# Changes to a minibinder against a protein-tyrosine-phosphatase

The target is a protein-tyrosine-phosphatase.

Target sequence: MIKNVLIVCHANVCRSPAAEQLFRERLSEQTGSRPESFQSAGLRARDGDDMDPVMQWLLAERGVKVGGHQSRRLTSRLVRSADLVLVTERRQVAAVERIEPTARGKVYALGNWENSDVSDPHGLHESAYRQSLELMDRMVKGWLSRICQ

Starting minibinder: NEEKEKEEMEKLKEKARRELYGEGGEESEEESEEDKELRRYLRESGDKDAQELIEEYYRFYEKFGKANPKMSPDSFIRSMKRRLRAHMERKQ

Modelled complex:
Amino acid sequence: MIKNVLIVCHANVCRSPAAEQLFRERLSEQTGSRPESFQSAGLRARDGDDMDPVMQWLLAERGVKVGGHQSRRLTSRLVRSADLVLVTERRQVAAVERIEPTARGKVYALGNWENSDVSDPHGLHESAYRQSLELMDRMVKGWLSRICQ
Amino acid sequence: NEEKEKEEMEKLKEKARRELYGEGGEESEEESEEDKELRRYLRESGDKDAQELIEEYYRFYEKFGKANPKMSPDSFIRSMKRRLRAHMERKQ
């Protein structure tokens, strides 16, 4: 049973905190067994940064609750405490496993079922943020349908 | 109050222009090497996509950002600079 889900990206200001909020929001649409917590962190994050303002806006536009996020660096302790670790890019699986080798077998790409990555929208036009958010929303729903069975 | 909001937006754009391009002769605090590099890029590159990003960011602030209690004019400009630096780095 999956209780604790950790989402990981590079900086923990765009992709992983958005996915975290999407998981929380979309969980209410699920029946069956349910995760107890969703959290996020970044492989190279600085502690204490707010979510990217454009991403906050786009989540709010979709009716997804926003607030309370502060970025944090990924630690071995966070990885060990998670039942499932989801990374935004496939190459980040190995990066997480280097931080915590006992995580082999519970680290997957968020885009695992599509064999794809969530591109970093930072420094791109608003349309890139919208595309990443749409992609993550689909991926989140796919994960929830599998883990809440 | 449309007139007042319009004046405030123009002040923001003027402040952002000074910080991004260094025009207007305003005495700066200590300026980082990152800010100097960005200014040089914006002045010299002719990057129309960077100009479009700046305009998108103004529209974002006008429609949504100014209502955010955590989004002061200064924090907005800092966020804009960060995104423009990331844009510059992708082009290089």

Every structure and outcome described here is a computed prediction, and none rests on a binding measurement.

## Round 1: Y57V

The binder's Y57, in helix 3, makes no consistent contact with the target and is replaced by the smaller, branched valine. Predicted recognition of the target is poorer, and the starting design remains the running best. The variant has no reliable bound pose, so contacts cannot explain the loss. Valine's low helix propensity or the missing bulk of the ring may contribute.

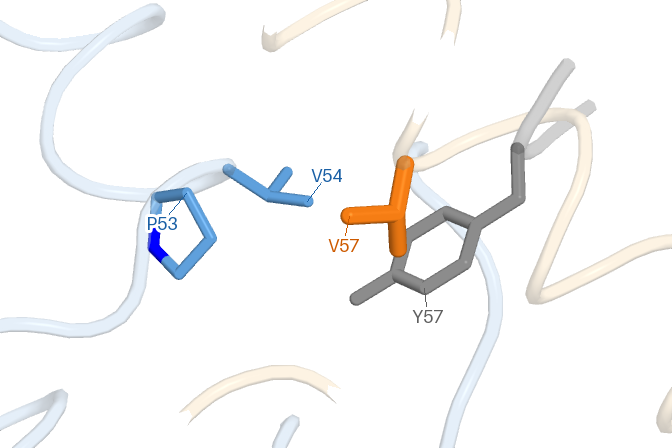
Y57V beside target P53 and V54, with the old side chain in gray, the new one in orange and target residues in blue. These views use one predicted model apiece and draw its polar contacts as dashes; the text counts only contacts that most of the models share.

## Round 2: N68S

Binder N68, in the loop between helices 3 and 4, only grazes target Q56. For the N68S variant, we'd expect binding on par with the running best's, and the change is not kept. Serine makes no lasting contact. Elsewhere, binder Y57 gains a hydrogen bond to target D52 while binder D49 loses one to target H125. A small polar swap on the fringe seems to matter little.

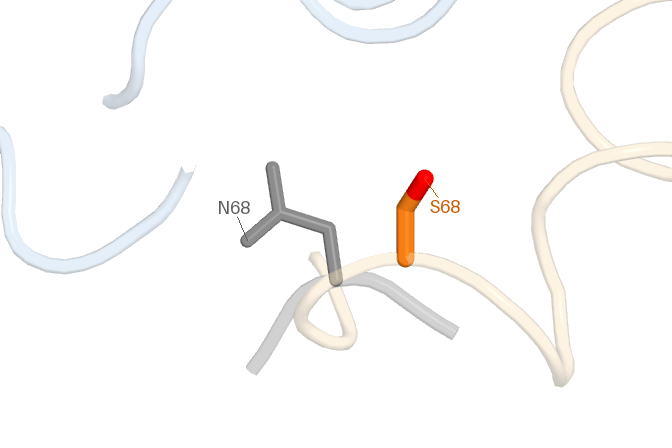
N68S, with the old binder laid onto the new pose and no target residue close enough to draw.

## Round 3: R90T

Binder R90, in helix 4, hydrogen-bonds to the backbone of target D120 and H122 and rests against L124. The R90T change severely compromises predicted affinity and is dropped. No trustworthy pose emerges. Threonine is probably too short to reach this target loop, whose backbone carbonyls are natural partners for arginine's guanidinium group.

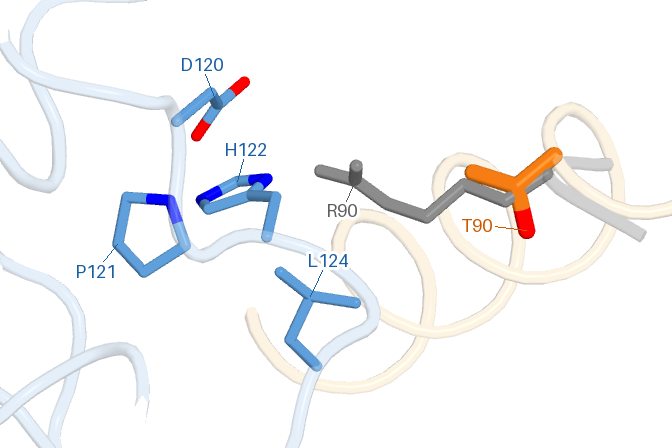
R90T with target D120, P121, H122 and L124.

## Round 4: E52L

Binder E52, in helix 3, brushes target H125. The E52L form is predicted to grip the target about as tightly as the running best, which stays in place. Leucine also just skims H125, and the salt bridge from binder R83 to target D52 disappears. So marginal a contact probably offers little reward for a hydrophobic side chain.

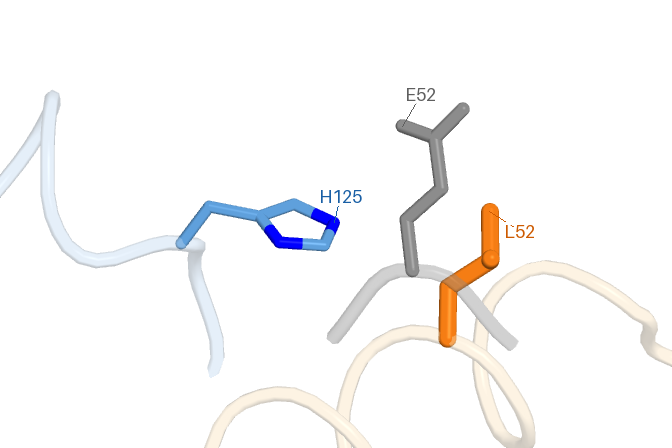
E52L with target H125.

## Round 5: A86S

Binder A86, in helix 4, packs against target H122. In the A86S variant, predicted recognition of the target is better, and this becomes the running best. Serine keeps the packing and adds a hydrogen bond to H122. The likely benefit is a polar partner for the histidine at very little cost in space.

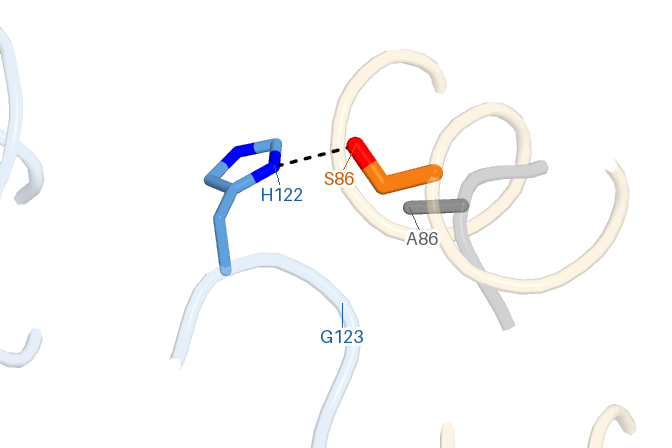
A86S with target H122 and G123.

## Round 6: R83F

In the running best, helix 4 residue R83 forms a salt bridge with target D52, lies against V54 and hydrogen-bonds to Y129. For the R83F variant, we'd expect much stronger binding, and the change is carried forward alongside A86S.

Phenylalanine packs against target G123, L124 and Y129. Binder Y57 now hydrogen-bonds to target D52, binder S75 bonds to target D50, and binder R82 settles against target D49. Binder D49 and L53 lose contacts with target H125 and L124, respectively. The gain may come from the ring's fit, from removing a long charged side chain that is costly to bury, or from both.

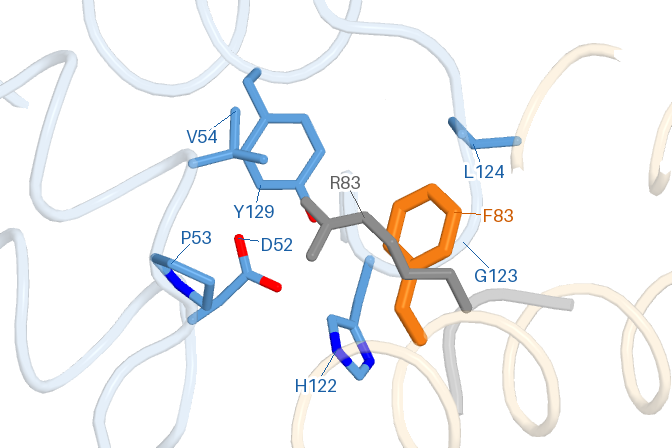
R83F with target D52, V54, G123, L124 and Y129 among the surrounding residues.

## Round 7: R90Q

Binder R90 still holds the backbone of target D120 and H122 and leans on L124. The R90Q change sharply reduces predicted affinity and is discarded. The model cannot place this variant with confidence. Glutamine can donate hydrogen bonds, but it is shorter than arginine and uncharged, so polarity alone appears insufficient.

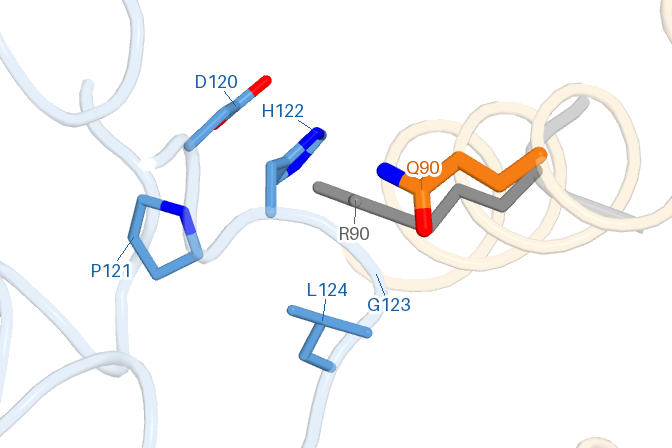
R90Q laid onto the earlier design's pose, with target D120 through L124.

## Round 8: Y57E

Binder Y57 now hydrogen-bonds to target D52 and packs against target P53 and V54. The Y57E form is predicted to grip the target far less tightly, so tyrosine stays. There is no dependable pose to inspect, though glutamate would plausibly be repelled by D52. Since neutral valine also fares worse, the missing aromatic ring is the more likely common cause.

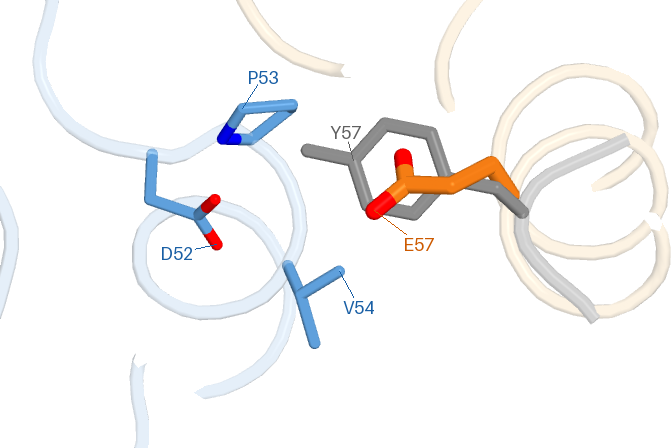
Y57E laid onto the earlier design's pose, with target D52, P53 and V54.

## Round 9: F60L

Binder F60, in helix 3, packs against target V54 and W57. In the F60L variant, predicted recognition is intact but no better, and phenylalanine is retained. Leucine keeps both contacts and also touches target E126. Binder L53 regains target L124, while binder Y57 and S75 lose their hydrogen bonds to target D52 and D50. This patch seems to need hydrophobic bulk, which need not be aromatic.

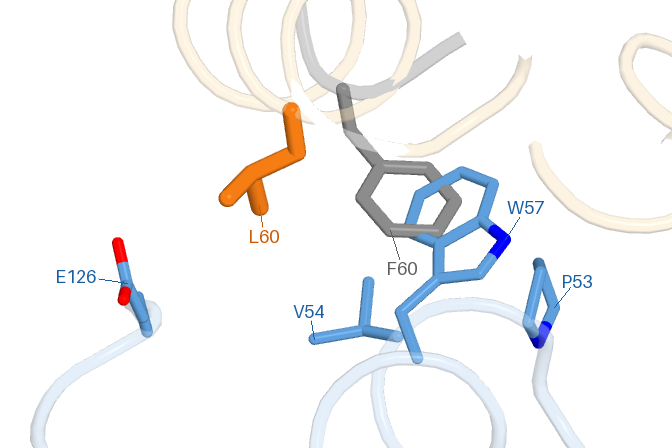
F60L with target P53, V54, W57 and E126.

## Round 10: R90H

Histidine replaces binder R90, the partner of the target's D120 and H122 backbone and of L124. For the R90H variant, we'd expect binding far weaker than the running best's, and arginine stays. The bound pose is uncertain. Like threonine and glutamine, histidine lacks arginine's reach and dependable positive charge, either of which could explain the shared result.

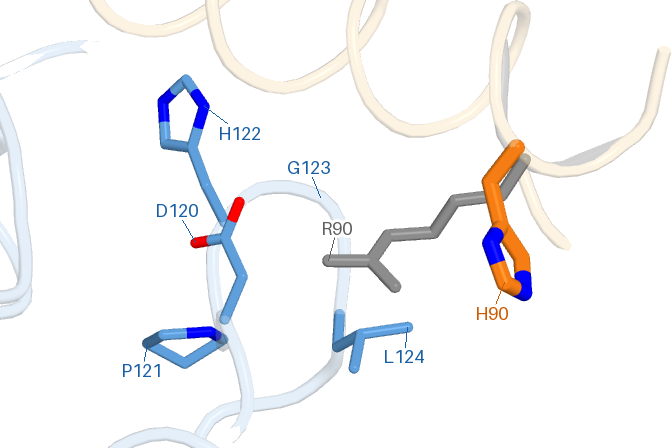
R90H laid onto the earlier design's pose, with target D120 through L124.

## Round 11: S86A

Binder S86, which packs against target H122 and hydrogen-bonds to it, reverts to alanine. The S86A change largely spares predicted affinity, and the running best keeps its serine. Alanine preserves the packing without the hydrogen bond. The advantage seen in round 5 does not show here, perhaps because the interface formed with F83 can compensate.

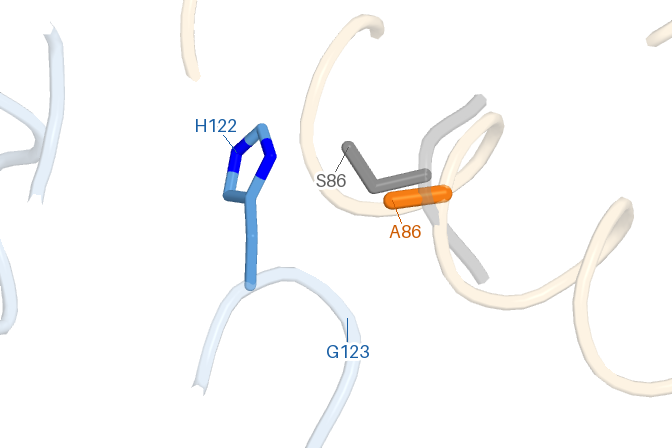
S86A with target H122 and G123.

## Round 12: R82G

Binder R82, in helix 4, lies against target D49 and forms a salt bridge with it, although the like charge of target R46 is close by. The R82G form is predicted to grip the target much less tightly and is set aside. It yields no convincing pose. Glycine removes the salt bridge and packing and also tends to destabilize helices, and this round cannot separate those effects.

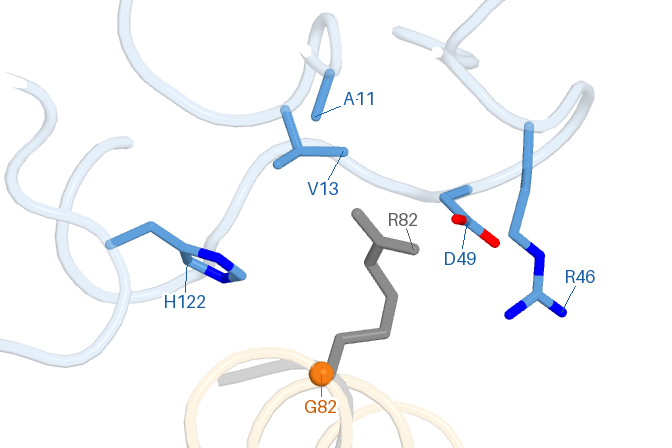
R82G laid onto the earlier design's pose, with target A11, V13, R46, D49 and H122.

## Round 13: P69M

Binder P69, in the loop between helices 3 and 4, packs against target Q56. In the P69M variant, predicted recognition is better, and the change joins R83F and A86S in the running best. Methionine keeps the Q56 contact and extends to target W57 and A60. Its long, flexible side chain probably covers hydrophobic surface on this target helix that proline cannot reach.

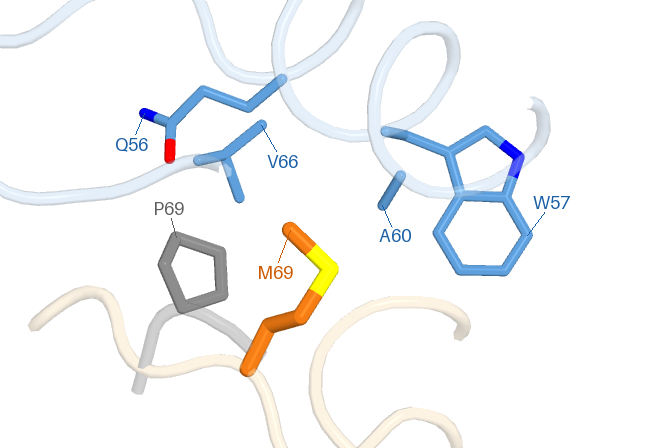
P69M with target Q56, W57, A60 and V66.

## Round 14: Y58L

Binder Y58, in helix 3, has no persistent contact with the target. For the Y58L variant, we'd expect binding comparable to the running best's, and the change is not adopted. Leucine stays clear of the target too. Binder K63 gains a salt bridge to target E126 and binder Y57 packs against target D52, while binder S75 loses its bond to target D50. Position 58 appears to lie outside the binding surface.

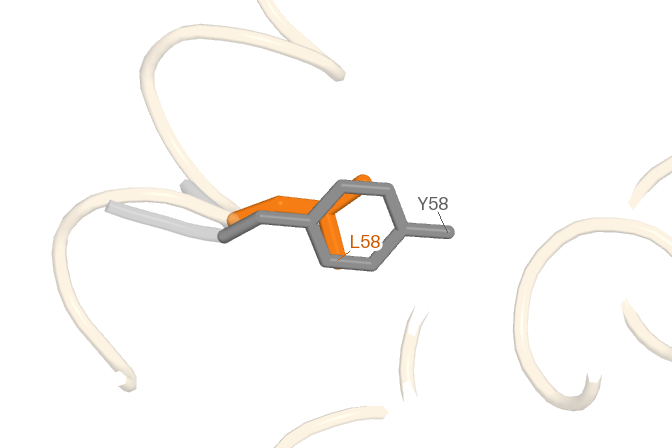
Y58L, with no target residue close enough to draw.

## Round 15: E89R

Binder E89, in helix 4, makes no regular contact with the target. The E89R change reverses its charge yet leaves predicted affinity about the same, so it is not kept. Arginine finds no partner either. The value of neighboring R90 therefore seems to depend on exact placement more than on general positive charge in this region.

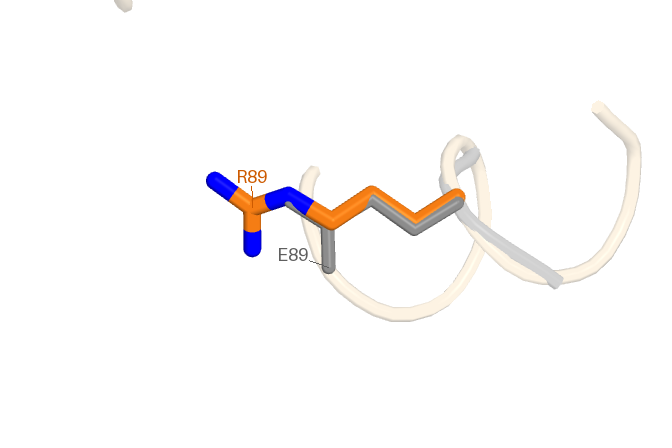
E89R, with no target residue close enough to draw.

## Round 16: S86A

Binder S86, still packed against target H122 and hydrogen-bonded to it, is changed to alanine in the design that now carries M69. This S86A form is predicted to grip the target far less tightly, so serine stays.

Alanine again keeps only the packing, but now other contacts go as well. Binder E56 and H87 lose hydrogen bonds to the backbone of target E126 and G123, respectively, and binder M69 leaves target W57. Binder R78 gains a salt bridge to target D49 but sits near the like charge of target R46. The hydroxyl may help hold this particular pose, although the contacts do not show why P69M, the only difference from round 11, should make it so important.

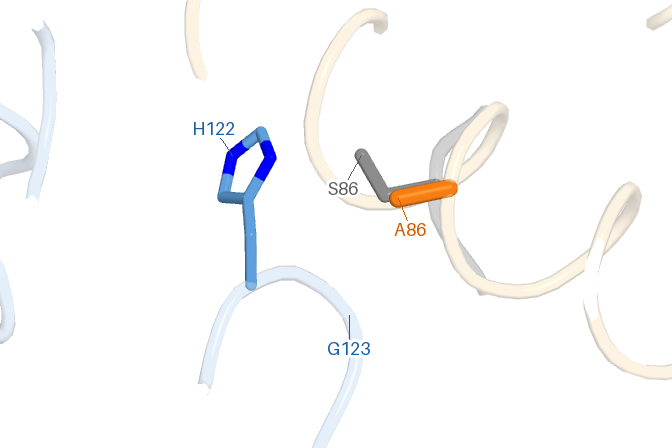
S86A with target H122 and G123.

## Round 17: F83S

Binder F83 packs against target H122, G123, L124 and Y129. In the F83S variant, predicted recognition is essentially intact, and the running best is unchanged.

Serine trades that packing for a hydrogen bond to the backbone of target G123. Binder Y57 gains a hydrogen bond to target Y129, and binder R78 pairs with target D49, near R46. Binder R82 loses its packing on target D49, and binder S86 its bond to target H122. The ring is thus replaceable in this design, which suggests that the gain in round 6 owes much to removing arginine.

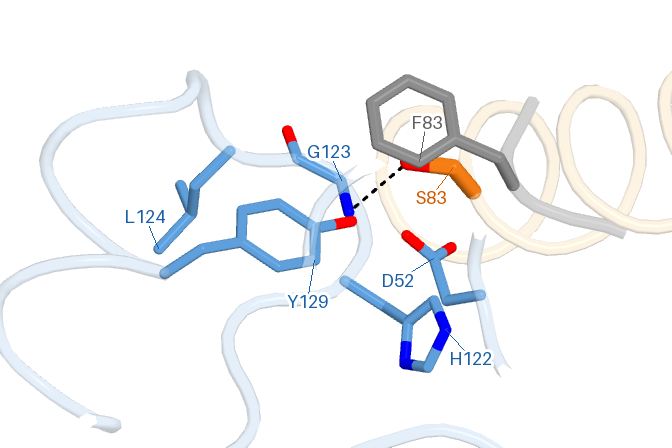
F83S with target D52, H122, G123, L124 and Y129.

## The resulting design

The best design overall is P69M/R83F/A86S. It has a confidently modelled interface and is predicted to bind far better than the starting design.

Final sequence: NEEKEKEEMEKLKEKARRELYGEGGEESEEESEEDKELRRYLRESGDKDAQELIEEYYRFYEKFGKANMKMSPDSFIRSMKRFLRSHMERKQ

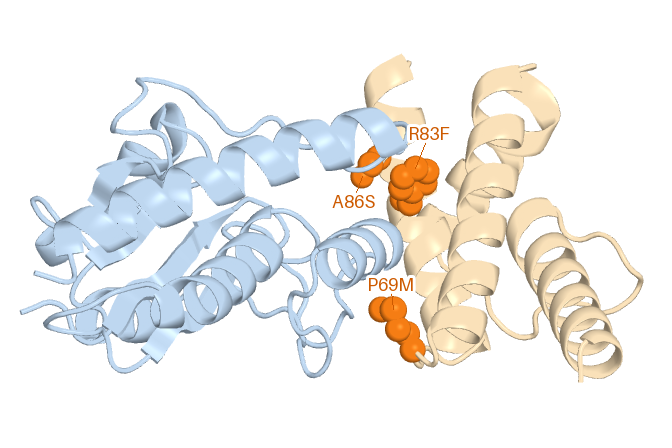
The final complex, with the target in pale blue, the binder in pale orange and the side chains that differ from the start as orange spheres.

## What this target wants from a binder

Along the target loop from D120 to L124, the predictions favor arginine at binder position 90 to engage the backbone, and serine at 86 to pair with H122. Serine's advantage over alanine ranges from negligible to large depending on the rest of the design. At binder position 83 they favor an uncharged residue, with phenylalanine and serine performing similarly.

Over the target helix bearing P53, V54, W57 and A60, they favor hydrophobic cover from the binder: phenylalanine or leucine at 60, methionine at 69, and tyrosine at 57, whose hydroxyl can also reach target D52. Binder F64, M71 and F76 add packing around target P53, and binder E56 bonds to target H125 and E126, but these positions are untested. Beside target D49, the predictions favor keeping binder R82.

The changes to avoid, on these predictions, are shorter side chains at binder position 90, valine or glutamate at 57, glycine at 82, and a return to arginine at 83 for the sake of its salt bridge. The changes tried at binder positions 52, 58, 68 and 89, which make little or no contact with the target, leave predicted binding about the same.